The starting design is a nanobody modelled against a GGDEF domain-containing protein from Sutterella wadsworthensis. Residues are numbered sequentially along each chain, not by an antibody scheme.

Target: MTASEQHKNQVIAEQYKTLIKESQRDPLTGVYNRMAFEEIASRKAPLPPMCAVAMIDIDHFKRINDTRGHLFGDSILSAVGETLRRNLDKQDLIYRYGGDEFCVVISGITEESLATVAQHLLAKLGTISTKTAQISNYLPEGDGLSATIGLSTITTPNDHKDILKLIEEADHALYRAKRAGRCASALKEKEA

Starting nanobody: QVQLQESGGGLVQAGGSLRLSCAASGRTIIIIEMGWFRQAPGKEREFVAAVRSFTGITYNADSVKGRFTISRDNAKNTVSLQMNSLKPEDTAVYYCAARVLGRSGGELYQYWGQGTQVTVSS

Here is the predicted structure of the unmutated complex.
């Protein structure tokens, strides 16, 4: 194999790696897509300690689409993806697995900080204008995007749950929070 | 993408027992909860029982607590409903339902079986 052929093979290999990366990303939001989520879930490997899952749902997203159209709804989802990426650590994994549903795998988290991270994410999502889809710290009261978060338990050295168990916990908490209002309500019921 | 098939319905005398089964088939969808609903003629469909797929947590409607037991066999991808101390009021079509990941904005359960008749004679 000549040096020119080795170079062409390297270029082809890099192009292939780029295509694989793009197939794992949701083009609208830039986070991991549902296929990437299902791949990691299928591994069934235990998560390391100090991990948790947050399941996030955008409140009233159907109404936004119905009143403002799907192109505007897409702008909201793009802003959500940006907000999540900017307000989580690089090692945290962000997935869009439904139309307005996101899953975050958070690493290096303690029980006392998990609720704080959830509250912080809700506050940052609230900087997205439901009128313009722009991110601003100066929104009029009531204009910010509302979301609901369900949280899993945190993995420990003695309890190596796989991602599916954490997802199930977070989904159940999300469902209860939607019936009762917000994530804080779901966390209170879970502890009781 | 998920198909649910119920079995085990039939006619039984009051005080008797039946065991319903539901088999789930289909590809690539994560089922996180399966449950049973019932509908008597002229009435709304009502929740009976559910089980979470991975933690195994169960839920029962108040009307069936202590009498009905839901269980899941993950190896066979089936859910069963053991119904004891049956009453004429339990007469209904029983439907299997599945909740899949990614459907939080609409109905709690996205997939439904065709139903199996349970008739409890007095």
């Amino acid at each position: 194999m000549t040096a020119s052929e080795q170079h062409k093979n390297q270029v082809i290999a890099e192009q292939y790696k780029t295509l694989i990366k793009e197939s794992q990303r949701d083009p609208l939001t830039g986070v991991y897509n549902r296929m990437a989520f299902e791949e990691i879930a299928s591994r069934k490997a235990p998560l390391p300690p100090m991990c948790a899952v947050a399941m996030i749902d955008i409140d009233h997203f159907k109404r936004i689409n119905d009143t403002r159209g799907h192109l505007f709804g897409d702008s909201i989802l793009s802003a959500v993806g940006e907000t999540l990426r900017r307000n989580l650590d690089k090692q945290d994994l962000i997935y869009r697995y439904g139309g307005d549903e996101f899953c975050v795998v958070i690493s290096g988290i303690t029980e006392e900080s998990l609720a704080t991270v959830a509250q912080h994410l809700l506050a940052k999502l609230g900087t997205i204008s439901t009128k313009t889809a722009q991110i601003s710290n100066y929104l009029p009261e009531g204009d910010g995007l509302s979301a609901t978060i369900g949280l899993s338990t945190i993995t420990t050295p003695n309890d190596h749950k796989d991602i599916l168990k954490l997802i199930e916990e977070a989904d159940h908490a999300l469902y209860r929070a939607k019936r009762a209002g917000r994530c804080a309500s779901a966390l209170k019921e879970k502890e009781a | 993408q998920v198909q649910l098939q119920e079995s085990g319905g039939g006619l039984v005398q009051a005080g008797g027992s039946l065991r319903l089964s539901c088999a789930a088939s289909g590809r690539t969808i994560i089922i996180i909860e399966m449950g049973w609903f019932r509908q008597a003629p002229g009435k709304e469909r009502e929740f009976v029982a559910a089980v979470r797929s991975f933690t195994g947590i169960t839920y029962n409607a108040d009307s069936v607590k202590g009498r009905f037991t839901i269980s899941r066999d993950n190896a066979k991808n089936t859910v069963s409903l053991q119904m004891n101390s049956l009453k004429p009021e339990d007469t209904a079509v029983y439907y299997c339902a599945a909740r899949v990941l990614g459907r939080s904005g609409g109905e709690l359960y996205q997939y439904w079986g065709q139903g199996t008749q349970v008739t409890v004679s007095s």

The nanobody sits mainly against a helical stretch of the target. From CDR1, I30 touches target L164 and I32 touches target D171. In CDR2, R52, F54 and T55 gather around target E168, while Y59 hydrogen-bonds to target H172. From CDR3, R99 forms a salt bridge with target D171, L101 rests among target F37, M55, Y97 and I167, S104 hydrogen-bonds to target E101, and L108 meets target Y175.

Every structure and outcome here is computed, and none has been measured in a laboratory. All mutations are in the nanobody, and each trial is made from and compared with the current lead, initially the starting design.

Trial 1. What happens with T to I at position 55 and R to T at position 99?

Prediction: The pair is expected to hurt. T55 hydrogen-bonds to target E168 through both backbone and side chain, and R99 pairs with target D171. Isoleucine lacks the hydroxyl and threonine lacks the charge, so either loss could matter. The variant has no reliable pose, and the lead is unchanged.

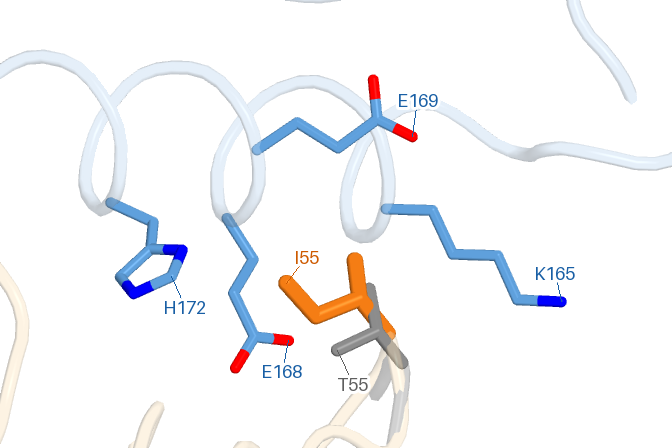
T to I at position 55 near target K165, E168, E169 and H172, with the old side chain gray, the new one orange and target residues blue. In every panel, a dashed line is a polar contact in that particular model; the text follows the consensus of the predictions, so the two can differ.

Trial 2. How does E to R at position 33, in CDR1, fare?

Prediction: It ranks better and joins the current lead. E33 has no consistent partner, whereas R33 hydrogen-bonds to target H172 and the backbone of target A192. Nanobody Y59 also gains contact with A192, while L101 loses target M55. A long, positive hydrogen-bond donor plausibly suits this acidic neighborhood better than glutamate does.

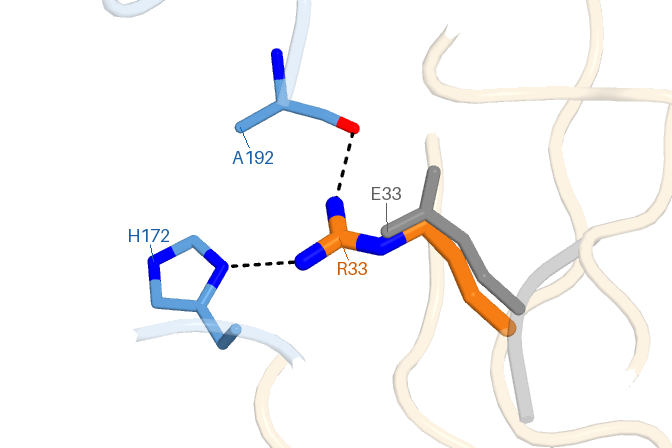
E to R at position 33, with target H172 and A192.

Trial 3. What does T to G at position 28, in CDR1, do?

Prediction: The mutation is predicted to be neutral and is not kept. T28 only grazes target E38, and G28 makes a backbone hydrogen bond to target R34. The threonine side chain seems to contribute little, and the new bond brings no evident gain.

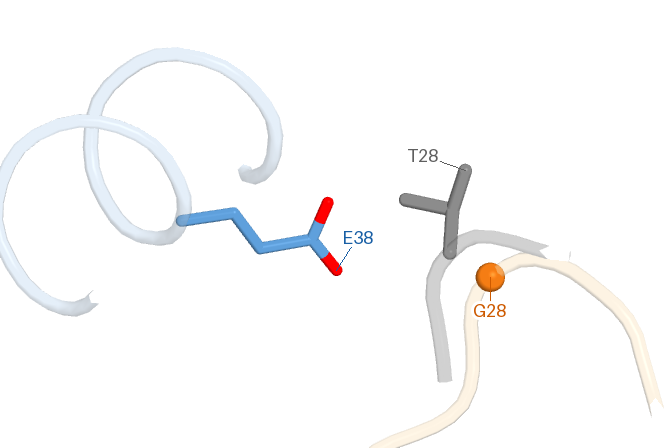
T to G at position 28, with target E38.

Trial 4. What follows from L to Y at position 101?

Prediction: The modelled interface deteriorates sharply, so leucine stays. L101 nestles against target F37, Y97 and I167, with its backbone bonded to target R34. Tyrosine yields no dependable pose, perhaps because its large ring and polar tip fit this hydrophobic patch poorly.

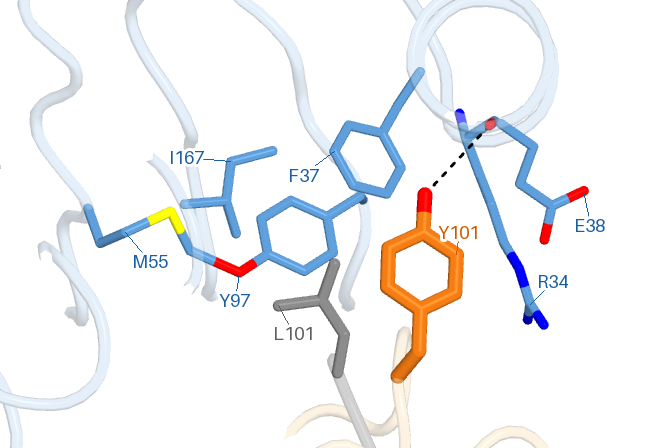
L to Y at position 101, with target R34, F37, E38, M55, Y97 and I167.

Trial 5. How do R to F at position 52 and L to I at position 108 compare with the current lead?

Prediction: They rank worse and are dropped. F52 still lies against target E168 and H172 but cannot make the arginine's hydrogen bond to H172. I108 keeps the contact with target Y175. New links from R33 to target D171 and from S104 to target D100 do not rescue the design. Losing the arginine is the likelier cause, though this trial cannot separate the two mutations.

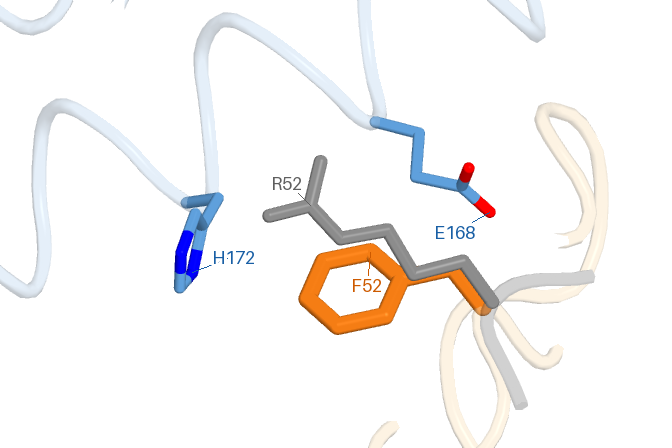
R to F at position 52, with target E168 and H172.

Trial 6. What about I to R at position 32 with T to Y at position 55?

Prediction: The combination is predicted to be strongly deleterious and is discarded. I32 lies against target D171, while T55 touches target K165 and hydrogen-bonds to target E168. Arginine might seem a natural partner for D171, but the variant finds no convincing pose. Both replacements are bulkier, so crowding at either site is possible.

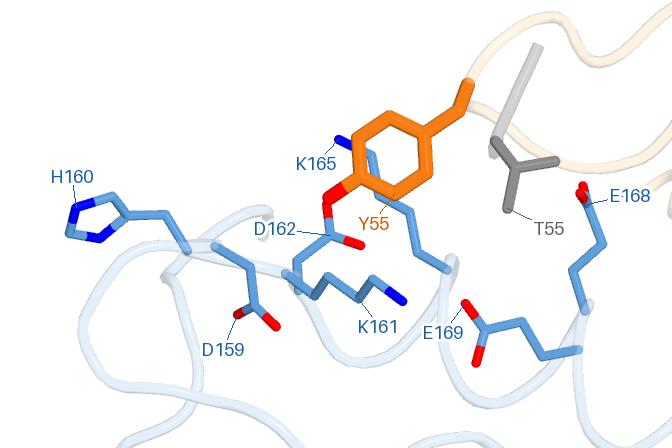
T to Y at position 55, laid onto the earlier design's pose, with target D159, H160, K161, D162, K165, E168 and E169.

Trial 7. What is the effect of I to L at position 32 and G to S at position 105?

Prediction: The modelled interface improves, and both are carried forward. L32 keeps the contact with target D171 and adds target E168, whereas CDR3 position 105 only brushes target K178 before and after. Leucine's different branching may fit the helix more closely, but neither mutation is tested alone.

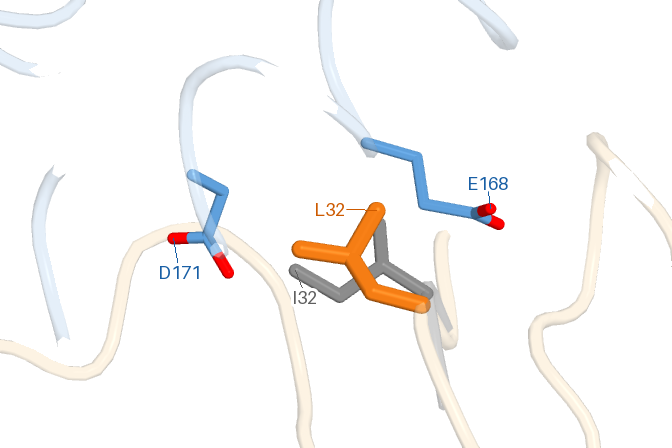
I to L at position 32, with target E168 and D171.

Trial 8. How does the design respond to F to L at position 54 and Y to S at position 59?

Prediction: It ranks far worse, and the current lead stands. F54 covers target L164, K165 and E168, and Y59 now lies against target K190 and A192. The variant cannot be placed reliably. Removing both rings probably costs contact surface, although the share of each is unknown.

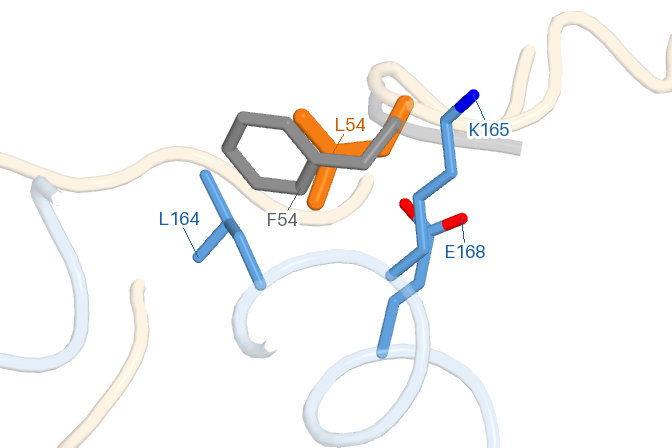
F to L at position 54, with target L164, K165 and E168.

Trial 9. What does L to M at position 32 do?

Prediction: It is expected to hurt badly and is not kept. L32 rests on target E168 and D171, but methionine gives no trustworthy pose. Since isoleucine and leucine both work here, the site may prefer a compact, branched side chain to a longer, flexible one.

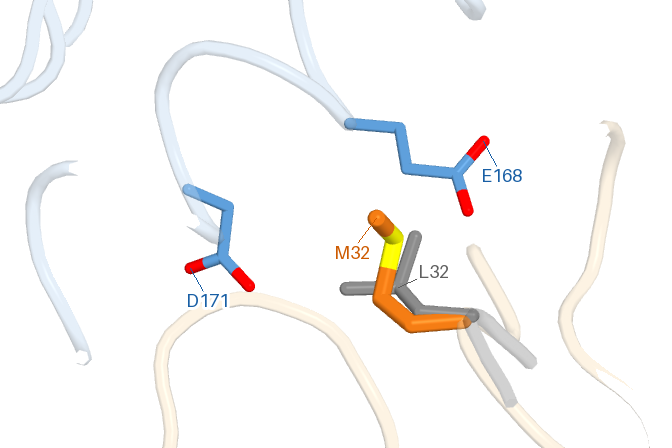
L to M at position 32, with target E168 and D171.

Trial 10. What comes of T to G at position 28, F to Y at position 54 and L to P at position 101?

Prediction: The set is predicted to be beneficial, and all three enter the current lead. G28 just grazes target E38, and Y54 preserves the phenylalanine's contacts. P101 retains target F37 and Y97, gives up I167, and makes a backbone hydrogen bond to target R34 that L101 lacks in the preceding lead. Nanobody R103 settles against R34 despite their like charges, and framework F47 loses target A192. Proline may steady CDR3 while remaining compact and nonpolar, but no single mutation can be credited.

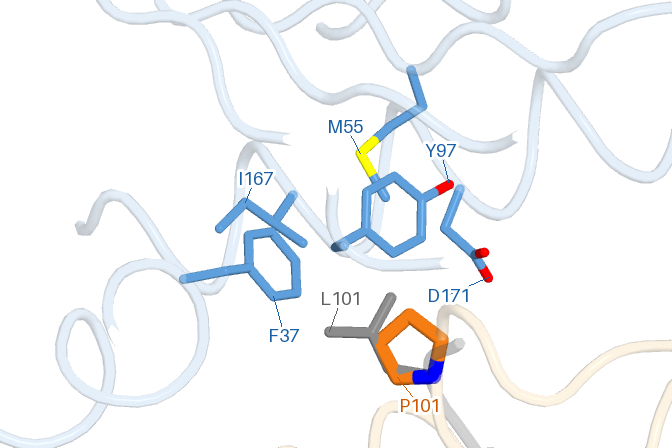
L to P at position 101, with target F37, M55, Y97, I167 and D171.

Trial 11. How do I to G at position 30 and P to S at position 101 fare?

Prediction: The modelled interface deteriorates severely, and neither is retained. I30 contacts target F37, E38 and L164, while P101 contacts target F37 and Y97. No credible pose remains, plausibly because the pair strips nonpolar cover from around F37 and loosens both loops.

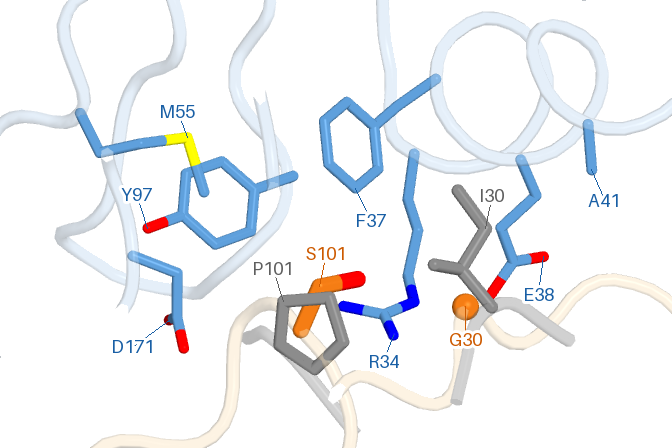
P to S at position 101 and I to G at position 30, laid onto the earlier design's pose, with target R34, F37, E38, A41, M55, Y97 and D171.

Trial 12. What happens with R to Y at position 52?

Prediction: The design ranks far worse, so arginine stays. R52 now forms a salt bridge with target E168 and a hydrogen bond to target H172. Y52 bonds to target D171 and the H172 backbone instead, and the nanobody shifts. R33 and R99 gain salt bridges to target D171 and E101 respectively, but I30 and P101 lose target F37, and L32 loses E168. Those new polar contacts apparently cannot replace the arginine and the packing lost with it.

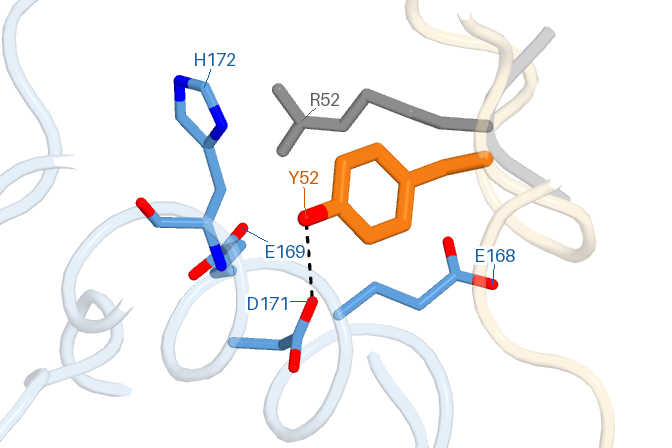
R to Y at position 52, with target E168, E169, D171 and H172.

Trial 13. What is the effect of I to V at position 29 and S to L at position 53?

Prediction: Together they are expected to help, and both are kept. Position 29 makes only glancing contact with target E38 before and after, and position 53 keeps its backbone hydrogen bond to target E168. These contacts do not explain the gain.

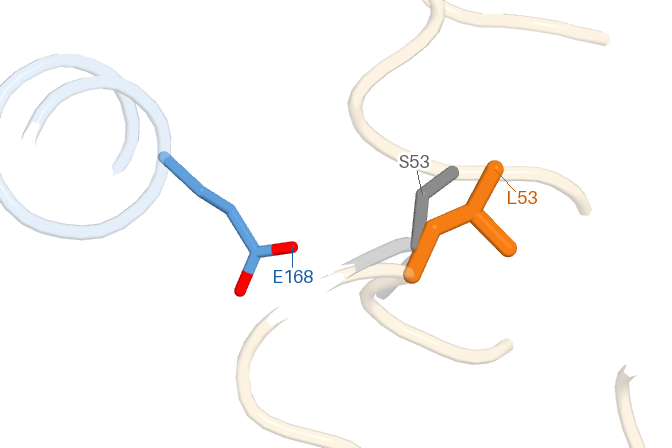
S to L at position 53, with target E168.

Trial 14. What follows from R to Y at position 52, T to S at position 55 and I to T at position 57?

Prediction: This set is predicted to be strongly deleterious and is dropped. Y52 again trades the salt bridge with target E168 for hydrogen bonds to target D171 and the H172 backbone. S55 keeps its bonds to E168 but loses the threonine's packing, and position 57 has no stable contact either way. The nanobody moves, taking I30 off target L164 and L32 off E168. Trial 12 suggests that Y52 could account for the decline by itself.

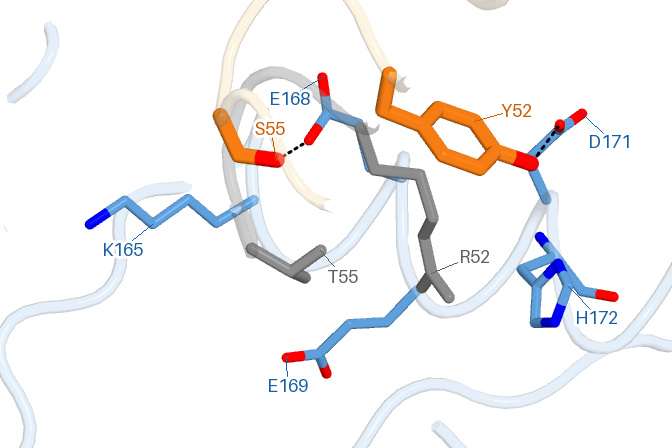
R to Y at position 52 and T to S at position 55, with target K165, E168, E169, D171 and H172.

Trial 15. How do I to T at position 31 and R to Y at position 52 fare?

Prediction: They rank far worse, leaving the current lead in place. Neither residue at position 31 holds a contact, and Y52 makes the same exchange of bonds as before. In the displaced pose, Y54 reaches target D162, but I30 loses target F37 and L164, and L32 loses target E168. The recurring pattern points to position 52.

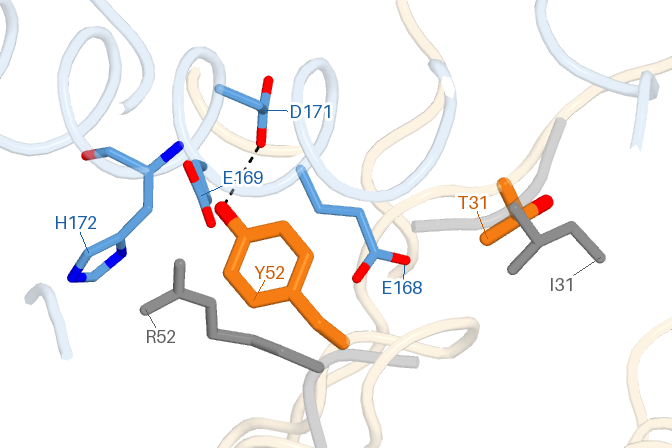
R to Y at position 52 and I to T at position 31, with target E168, E169, D171 and H172.

The best design comes from trial 13 and carries G28, V29, L32, R33, L53, Y54, P101 and S105. It ranks far better than the start, with a confidently predicted interface, although whether it really binds is unknown.

Final nanobody: QVQLQESGGGLVQAGGSLRLSCAASGRGVIILRMGWFRQAPGKEREFVAAVRLYTGITYNADSVKGRFTISRDNAKNTVSLQMNSLKPEDTAVYYCAARVPGRSSGELYQYWGQGTQVTVSS

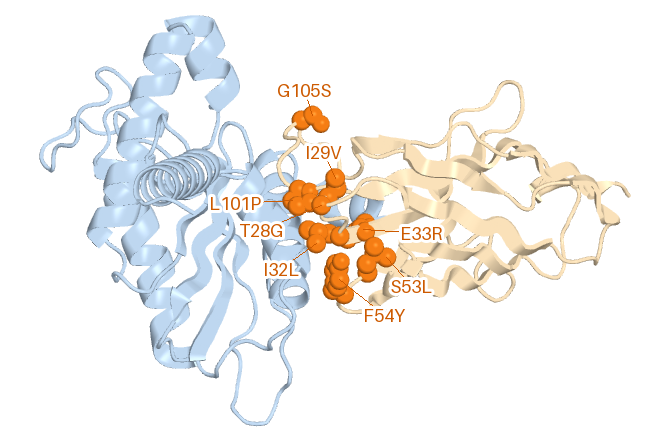
The whole final complex, with the target pale blue, the nanobody pale orange and side chains that differ from the start as orange spheres.

The predictions favor a binder that meets the target's E168, D171 and H172 with positive charge and hydrogen bonds. Arginine at nanobody position 52 pairs with E168, and arginine at 33 bonds to H172 and, in the final model, pairs with target E191. The backbone of positions 53 to 55 also holds E168. T55, the aromatic residues at 54 and 59, and R99 opposite D171 appear worth preserving, though they were changed only in combinations.

Beside this polar center, the predictions favor close nonpolar packing: isoleucine at 30 against target F37 and L164, leucine at 32 against target I167, E168 and D171, and proline or leucine at 101 against target F37 and Y97. They disfavor an aromatic in place of R52, methionine at 32, tyrosine at 101, and shrinking positions 30 and 101 together to glycine and serine. Extra hydrogen bonds or salt bridges are not predicted to pay when they come with a shifted pose that loses this packing.